# Substitutions in a minibinder against a YbaK domain protein

A tryptophan on a helix is the landmark of this binding site, which also takes in a strand bearing a lysine and several loops. The target is a YbaK/aminoacyl-tRNA synthetase-associated domain-containing protein from Actinomycetes, and the binder is a helical minibinder of 86 residues.

Target sequence: MSDLPAAVHAMLADATAHGLTVTVRERPAASSLPEAAAILGVTPADIAKTIVVKRGEGSYLFAVIPGDKTIAWPRLRAAVGVNRLSLPDAAEALTATGYERGTITPIGARGDWPLYIDASLTGRTTAMGAGAHGYSAFVPIDDLAKGYGATVVELV

Starting binder: GEAEREARFNSEMERVLSEIAEMYQMGLLDEKATHELAAKLIRVLKKNGKYRHLLKRMEAVYGTGDAKAIEAEMVQVFKEYNEALQ

Backbone model:
């Protein structure tokens, strides 16, 4: 654990500051969601995708949804209260969050962007980005929602 | 009607582009998924002549078989389509 990348240490420090206990595991490179799940000994549904969503110029949010689902955009727009949302490219997502694609997590992100979590994740612990390549974070979703003031709603 | 066809097209585009962008942000687009999603995006793009320029670019890169180039172009199409909706 002392050999973790600085970015993972920063993510863990932020989690602790928000009352959240996160378990980090090494995850060798995976090319697909099923492969990532198999490496971690879970199913694709046990992986949560942290998606950076653009609300407007300089304005973002996080949508956390099950790995085997896709955002239902009308539901997300309704939850956010806007008519339009978009997805940033990797460079914009990196600028907004401080995280490279494939590593993104709401935990320790550069901005204090609003967090939306799909209701089906309630009561679960899921794997998600850990802030650095080669690692996954196992996150108790209810604690994440509480610590980061998330809006929990149907998103898929 | 034309309005209904446009709405159906936009819904189909939103769905396929969302799947592409989500998997892209996760870093989990493998070569197989890249080719499959690119083919799906091409099929949807063929349904609306307004986006012929995007279709031509996707078809050209898809024909190379270069998964990284295909991925990069899908990301660019995502960006350009969303800008066109604004």
């Amino acid at each position: 654990m002392s050999d973790l990348p600085a970015a993972v240490h920063a993510m863990l420090a932020d989690a602790t500051a928000h009352g959240l206990t996160v378990t980090v595991r090494e995850r060798p490179a995976a090319s697909s969601l099923p492969e990532a799940a198999a490496i971690l000994g879970v199913t694709p549904a046990d992986i949560a995708k942290t998606i950076v969503v653009k609300r407007g110029e300089g304005s973002y949010l996080f949508a956390v949804i099950p790995g085997d689902k896709t955002i239902a955009w009308p539901r997300l727009r309704a939850a956010v209260g806007v008519n339009r949302l978009s997805l940033p490219d990797a460079a914009e997502a990196l600028t907004a969050t401080g995280y490279e694609r494939g590593t993104i997590t709401p935990i320790g992100a550069r901005g204090d962007w609003p967090l939306y979590i799909d209701a089906s994740l309630t009561g679960r612990t899921t794997a998600m980005g850990a802030g650095a390549h080669g690692y996954s974070a196992f996150v108790p979703i209810d604690d994440l929602a509480k610590g980061y003031g998330a809006t929990v709603v149907e998103l898929v | 009607g034309e309005a209904e066809r446009e709405a159906r097209f936009n819904s189909e585009m939103e769905r396929v582009l969302s799947e592409i962008a989500e998997m892209y942000q996760m870093g989990l687009l493998d070569e197989k998924a890249t080719h499959e999603l690119a083919a799906k995006l091409i099929r949807v793009l063929k349904k609306n002549g307004k986006y012929r320029h995007l279709l031509k670019r996707m078809e050209a890169v898809y024909g190379t078989g270069d998964a990284k180039a295909i991925e990069a172009e899908m990301v660019q199409v995502f960006k350009e389509y969303n800008e066109a909706l604004q």

All structures and effects on binding are computed, not measured, and reflect a structure prediction model's assessment of the interface.

The binder's first helix supplies most of the starting interface, joined by the following loop and the fourth helix. Each candidate is built on and compared with the current lead, initially the starting binder.

## D30G

What happens when D30G removes a side chain from the loop after the binder's first helix? Predicted binding is stronger, and this candidate becomes the current lead.

Asp30 rests against target Ser31 and Ser32. Glycine gives up that packing but keeps the backbone hydrogen bond to Ser31, perhaps letting the loop adopt a more comfortable shape. Elsewhere, binder Met23 gains contact with target Leu33 and Lys49, while binder Glu14 loses its salt bridge to target Arg77.

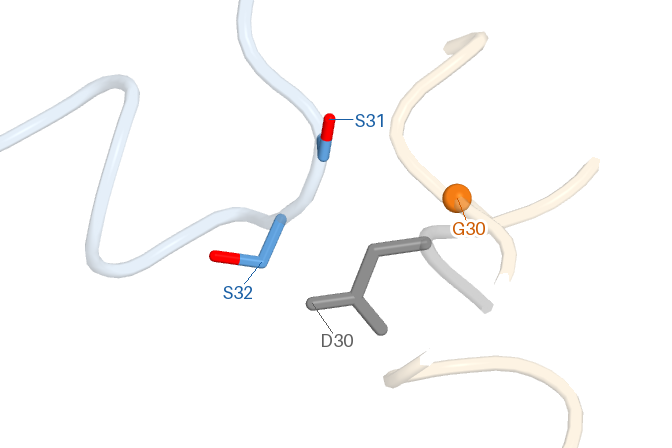
D30G beside target Ser31 and Ser32, with the old side chain gray, the new residue orange and target residues blue. In every panel, a dashed line is a polar contact in that particular model; the text follows the consensus of the predictions, so the two can differ.

## G30Y

How does G30Y, an aromatic ring at the same loop position, fare? It ranks worse, so Gly30 stays.

Tyrosine touches target Ala30 and Ser31 and hydrogen-bonds to the Ala30 backbone, but the backbone bond to Ser31 disappears. That bond may be worth more than the added packing.

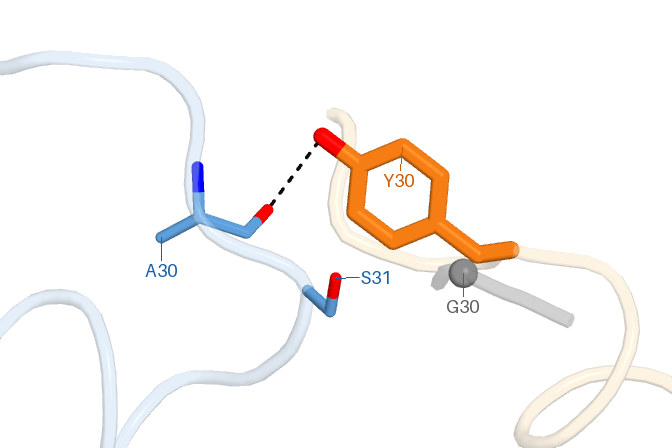
G30Y with target Ala30 and Ser31.

## A21M

What does lengthening a first-helix side chain with A21M do? The substitution is predicted to be beneficial and is carried forward.

Alanine only grazes target Leu87, whereas methionine settles against it, a plausible gain from pairing hydrophobic side chains. The salt bridge from binder Glu14 to target Arg77 also returns.

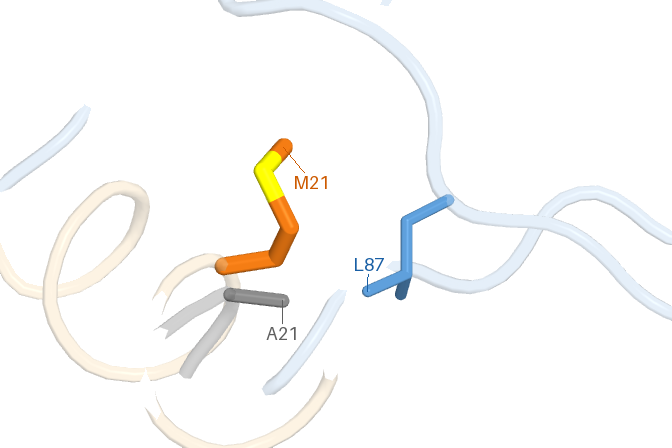
A21M next to target Leu87.

## M21S

What if M21S makes this position small and polar? Predicted binding is weaker, and Met21 remains.

Serine still contacts target Leu87 but probably covers less of its hydrophobic surface. Binder Glu22 also loses its packing against target Ile71.

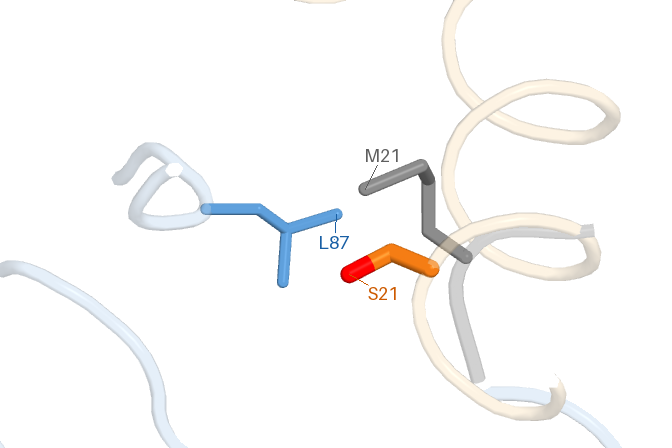
M21S next to target Leu87.

## G30Y alongside Met21

How does the loop substitution G30Y behave with Met21 present? It is again predicted to be harmful and is dropped.

Tyrosine lies against target Ser31 without the backbone hydrogen bond that glycine makes, supporting the idea that this loop depends on main-chain fit.

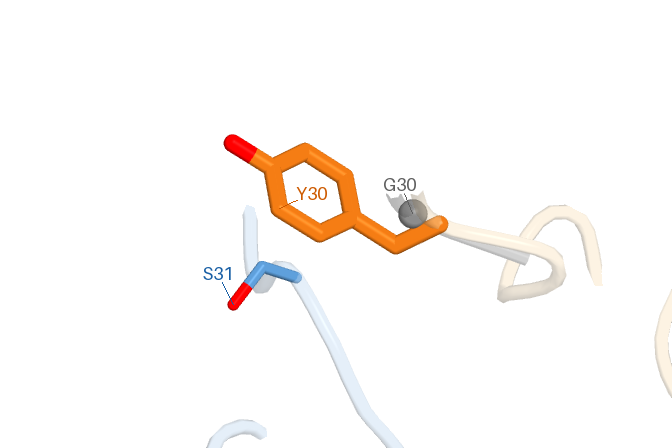
G30Y with target Ser31.

## E22F and A33T

What comes of pairing E22F in the first helix with A33T in the second? The candidate ranks far worse and is set aside.

In the current lead, Glu22 forms a salt bridge with target Lys49 and a hydrogen bond to the target's Ile71 backbone, while Ala33 scarcely reaches target Ser31. A phenylalanine side chain can make neither polar interaction, a likely cause. However, the candidate cannot be placed reliably on the target, and the two effects cannot be separated.

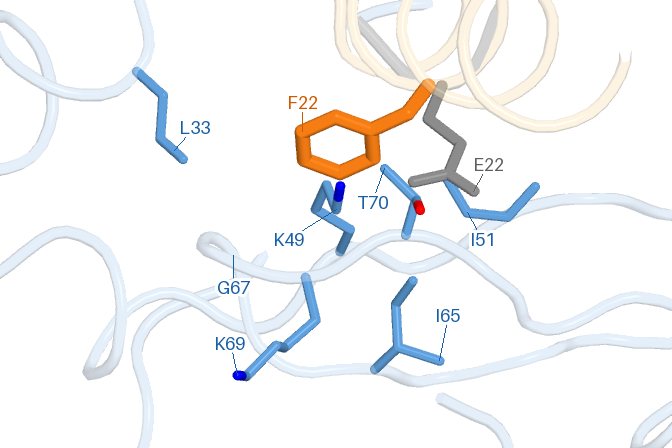
E22F laid onto the earlier design's pose, near target Lys49, Ile51 and Thr70.

## E22L

What does E22L, a nonpolar replacement made alone, do here? It is predicted to be deleterious, so Glu22 stays.

Leucine keeps contact with target Ile51 but loses Lys49, Thr70 and Ile71. Hydrophobic packing apparently cannot replace the glutamate's charge pairing and hydrogen bond.

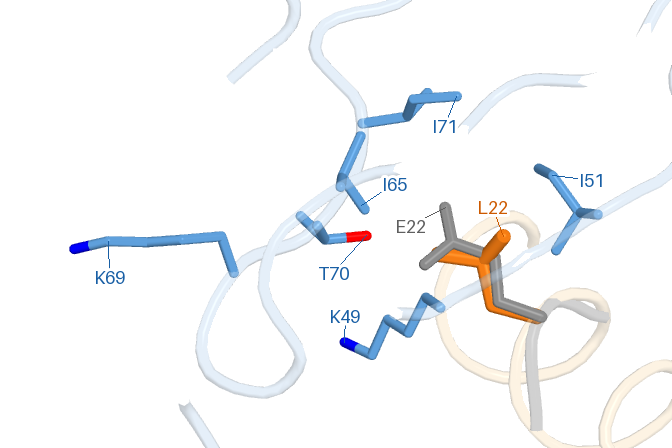
E22L among target residues including Lys49, Ile51, Thr70 and Ile71.

## G27Y

How does the binder respond to G27Y, just past its first helix? Predicted binding is far weaker, and the current lead stands.

Gly27 lightly brushes target Ala30, Arg101 and Gly102. The tyrosine candidate has no trustworthy bound arrangement. Its ring may crowd the target, or the turn may need backbone angles that favor glycine.

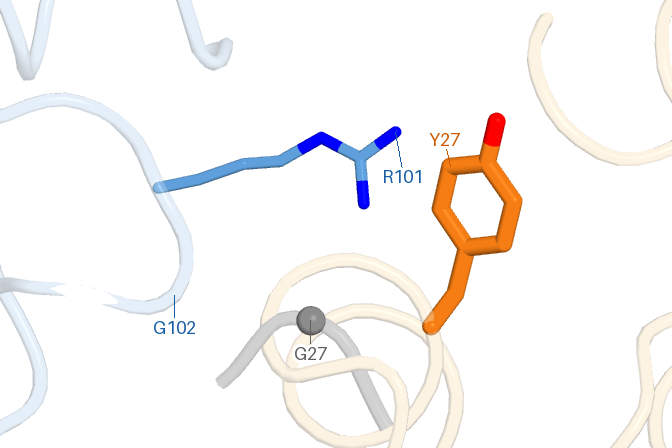
G27Y overlaid on the earlier design's pose, beside target Arg101 and Gly102.

## M23L and F78N

What follows from M23L in the first helix together with F78N in the fourth? This candidate ranks far better and becomes the current lead.

Met23 touches target Leu33 and Lys49, whereas Leu23 has no lasting target contact. Asn78 trades the phenylalanine's packing against target Leu87 for a hydrogen bond to that residue's backbone. Binder Tyr24, Leu28 and Asn82 gain contact with target Asp89, Ala36 and Ser86, respectively, while binder Gln25 loses target Ile51. The binder may sit more favorably overall, but neither substitution can be credited alone.

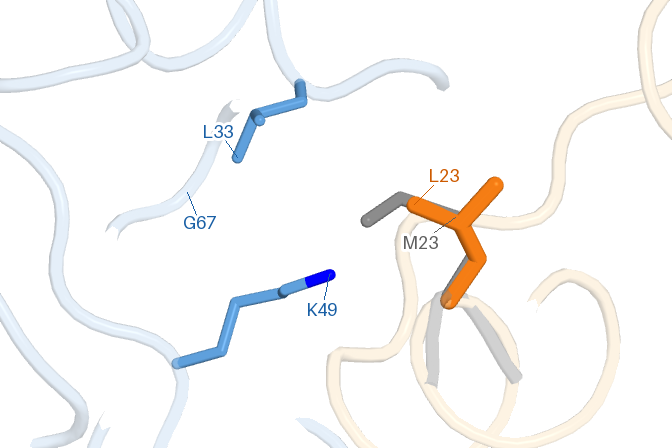
M23L with target Leu33, Lys49 and Gly67.

## A7E and E31A

Does it matter if A7E adds a charge to the first helix and E31A removes one from the second? The pair is predicted to be neutral and is not kept.

Neither position steadily engages the target before or after, which fits the result.

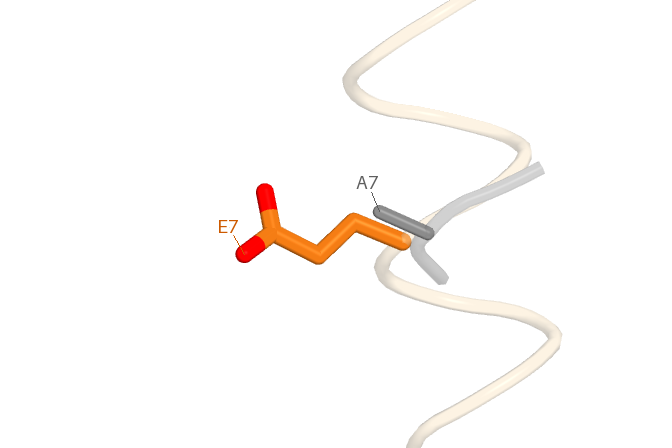
A7E, with no target residue close enough to draw.

## S18Q and L85Y

What about larger side chains from S18Q in the first helix and L85Y in the fourth? Together they are predicted to be harmful, and neither is retained.

Ser18 hydrogen-bonds to target Trp73. Glutamine still touches that ring but bonds instead to the target's Ile71 backbone, packing against Thr70 and Ile71, while binder Glu22 loses its own Ile71 packing. Tyr85 keeps the backbone hydrogen bond to target Arg84 and adds packing there. Gln18 may intrude on Glu22, though either substitution could be responsible.

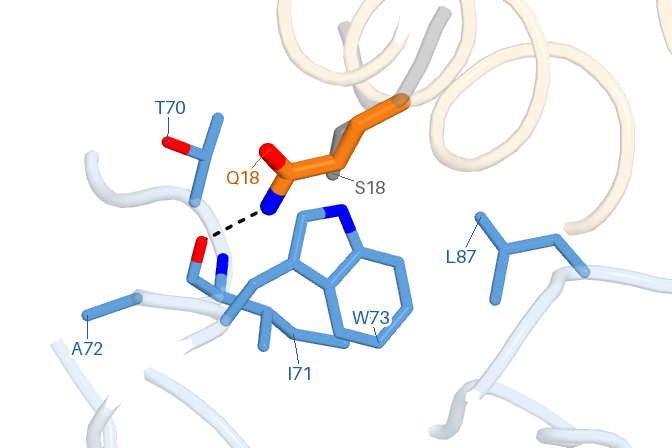
S18Q near target residues including Thr70, Ile71 and Trp73.

## M26N

What does M26N, an amide at the end of the first helix, change? Predicted binding is about the same, and Met26 stays.

Both side chains lean on target Lys49. Asparagine adds a hydrogen bond to the target's Thr50 backbone, but binder Leu28 loses contact with target Ala30 and Ala36, so gain and loss may cancel.

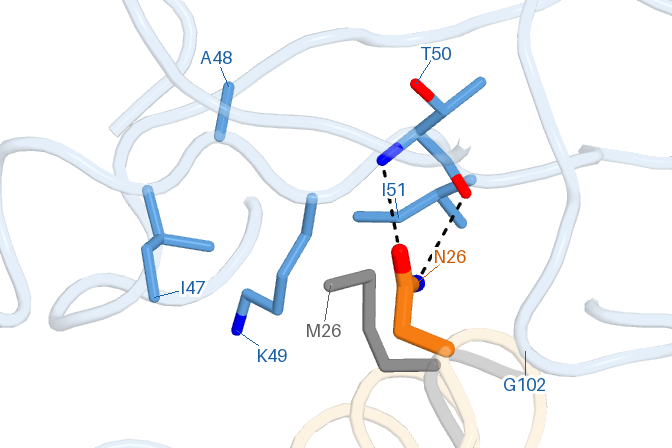
M26N near target residues including Lys49 and Thr50.

## S11D and K32A

How does a more negative binder fare, with S11D in the first helix and K32A in the second? It ranks about the same, leaving the current lead in place.

Neither the old nor the new residues hold a target contact. A hydrogen bond appears between binder Tyr24 and the target's Ala90 backbone, without evident benefit.

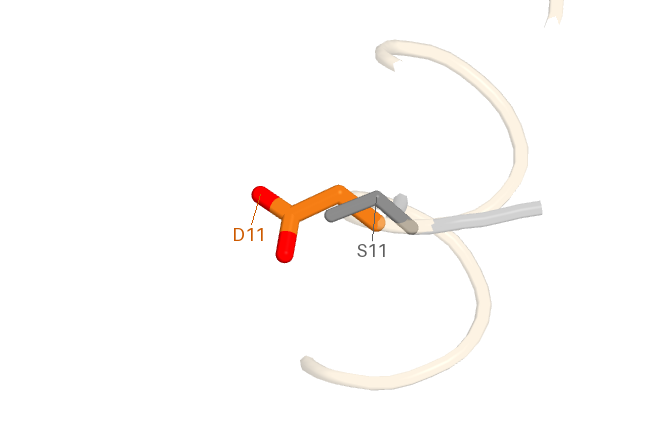
S11D, with no target residue near enough to show.

## E19G and E22K

What happens when E19G and E22K replace two first-helix glutamates? The pair is predicted to be strongly deleterious and is discarded.

Glu19 hardly meets target Thr70, whereas Glu22 pairs with target Lys49. No dependable complex emerges for this candidate. Lys22 could repel the target lysine and Gly19 could loosen the helix, but their shares are unknown.

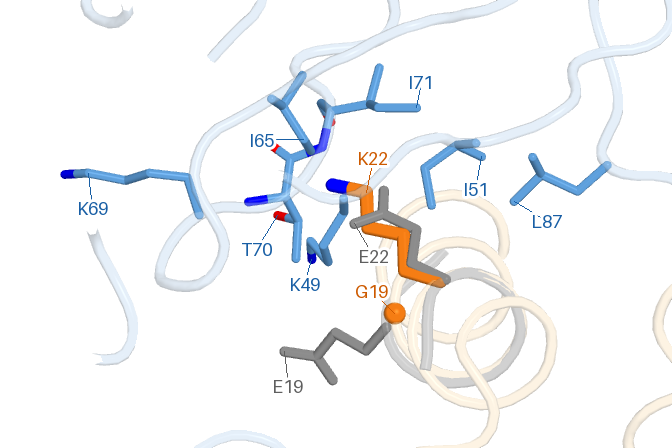
E22K and E19G laid onto the earlier design's pose, near target Lys49, Thr70 and Ile71.

## Q25D

What is the effect of Q25D, a shorter, acidic side chain late in the first helix? Predicted binding is weaker, so Gln25 remains.

Glutamine touches target Val52 and hydrogen-bonds to its backbone. Aspartate keeps only the main-chain bond to target Gly102, probably because it lacks the reach and the amide donor. Binder Tyr24 also loses packing against target Asp89 and Ala90, and binder Glu71 loses its salt bridge to target Arg101.

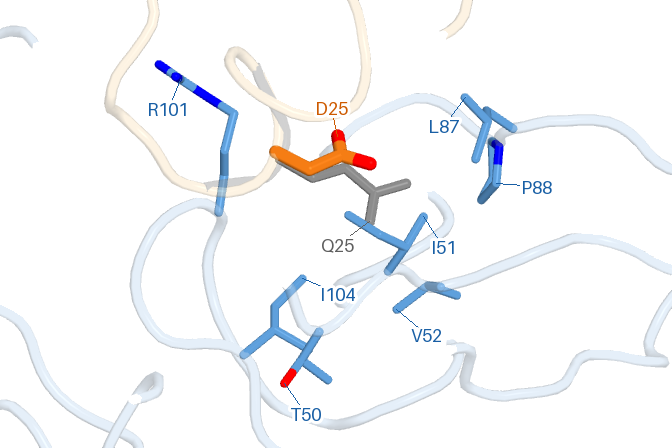
Q25D among target residues including Ile51, Val52 and Arg101.

## D30G, A21M, M23L and F78N together

The best design overall carries these four substitutions. It ranks far better than the start, and its interface is predicted with confidence.

Final binder: GEAEREARFNSEMERVLSEIMELYQMGLLGEKATHELAAKLIRVLKKNGKYRHLLKRMEAVYGTGDAKAIEAEMVQVNKEYNEALQ

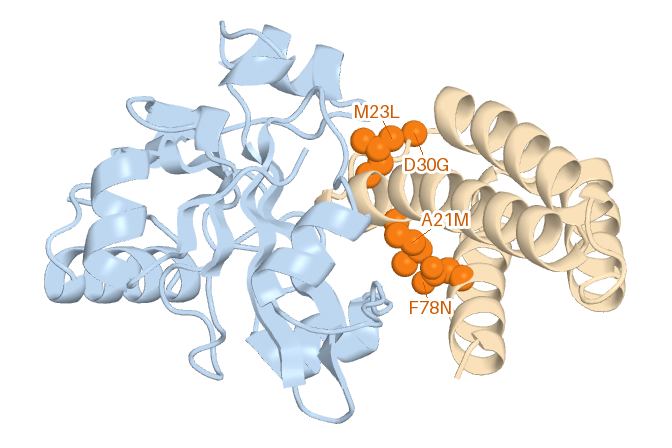
The final complex, with the target pale blue, the binder pale orange and side chains that differ from the start as orange spheres.

## What this target wants from a binder

The predictions favor a first helix with specific polar partners for the target: Glu22 for target Lys49 and the Ile71 backbone, and the long amide of Gln25 for the target's Val52 backbone. They also favor hydrophobic methionine at binder position 21 against target Leu87, and glycine at loop positions 27 and 30. Binder Leu23 and Asn78 are favored as a pair.

In the modelled complex, binder Glu14 and Ser18 meet target Trp73, binder Tyr24 and Glu71 engage target Arg101, and binder Leu28 nestles by target Leu33, though none is tested alone. Binder position 26 accepts methionine or asparagine, and the paired changes at 7, 11, 31 and 32 appear harmless.

The predictions disfavor tyrosine at either loop glycine, serine at 21, aspartate at 25, Gln18 combined with Tyr85, and every candidate that gives up the glutamate at 22.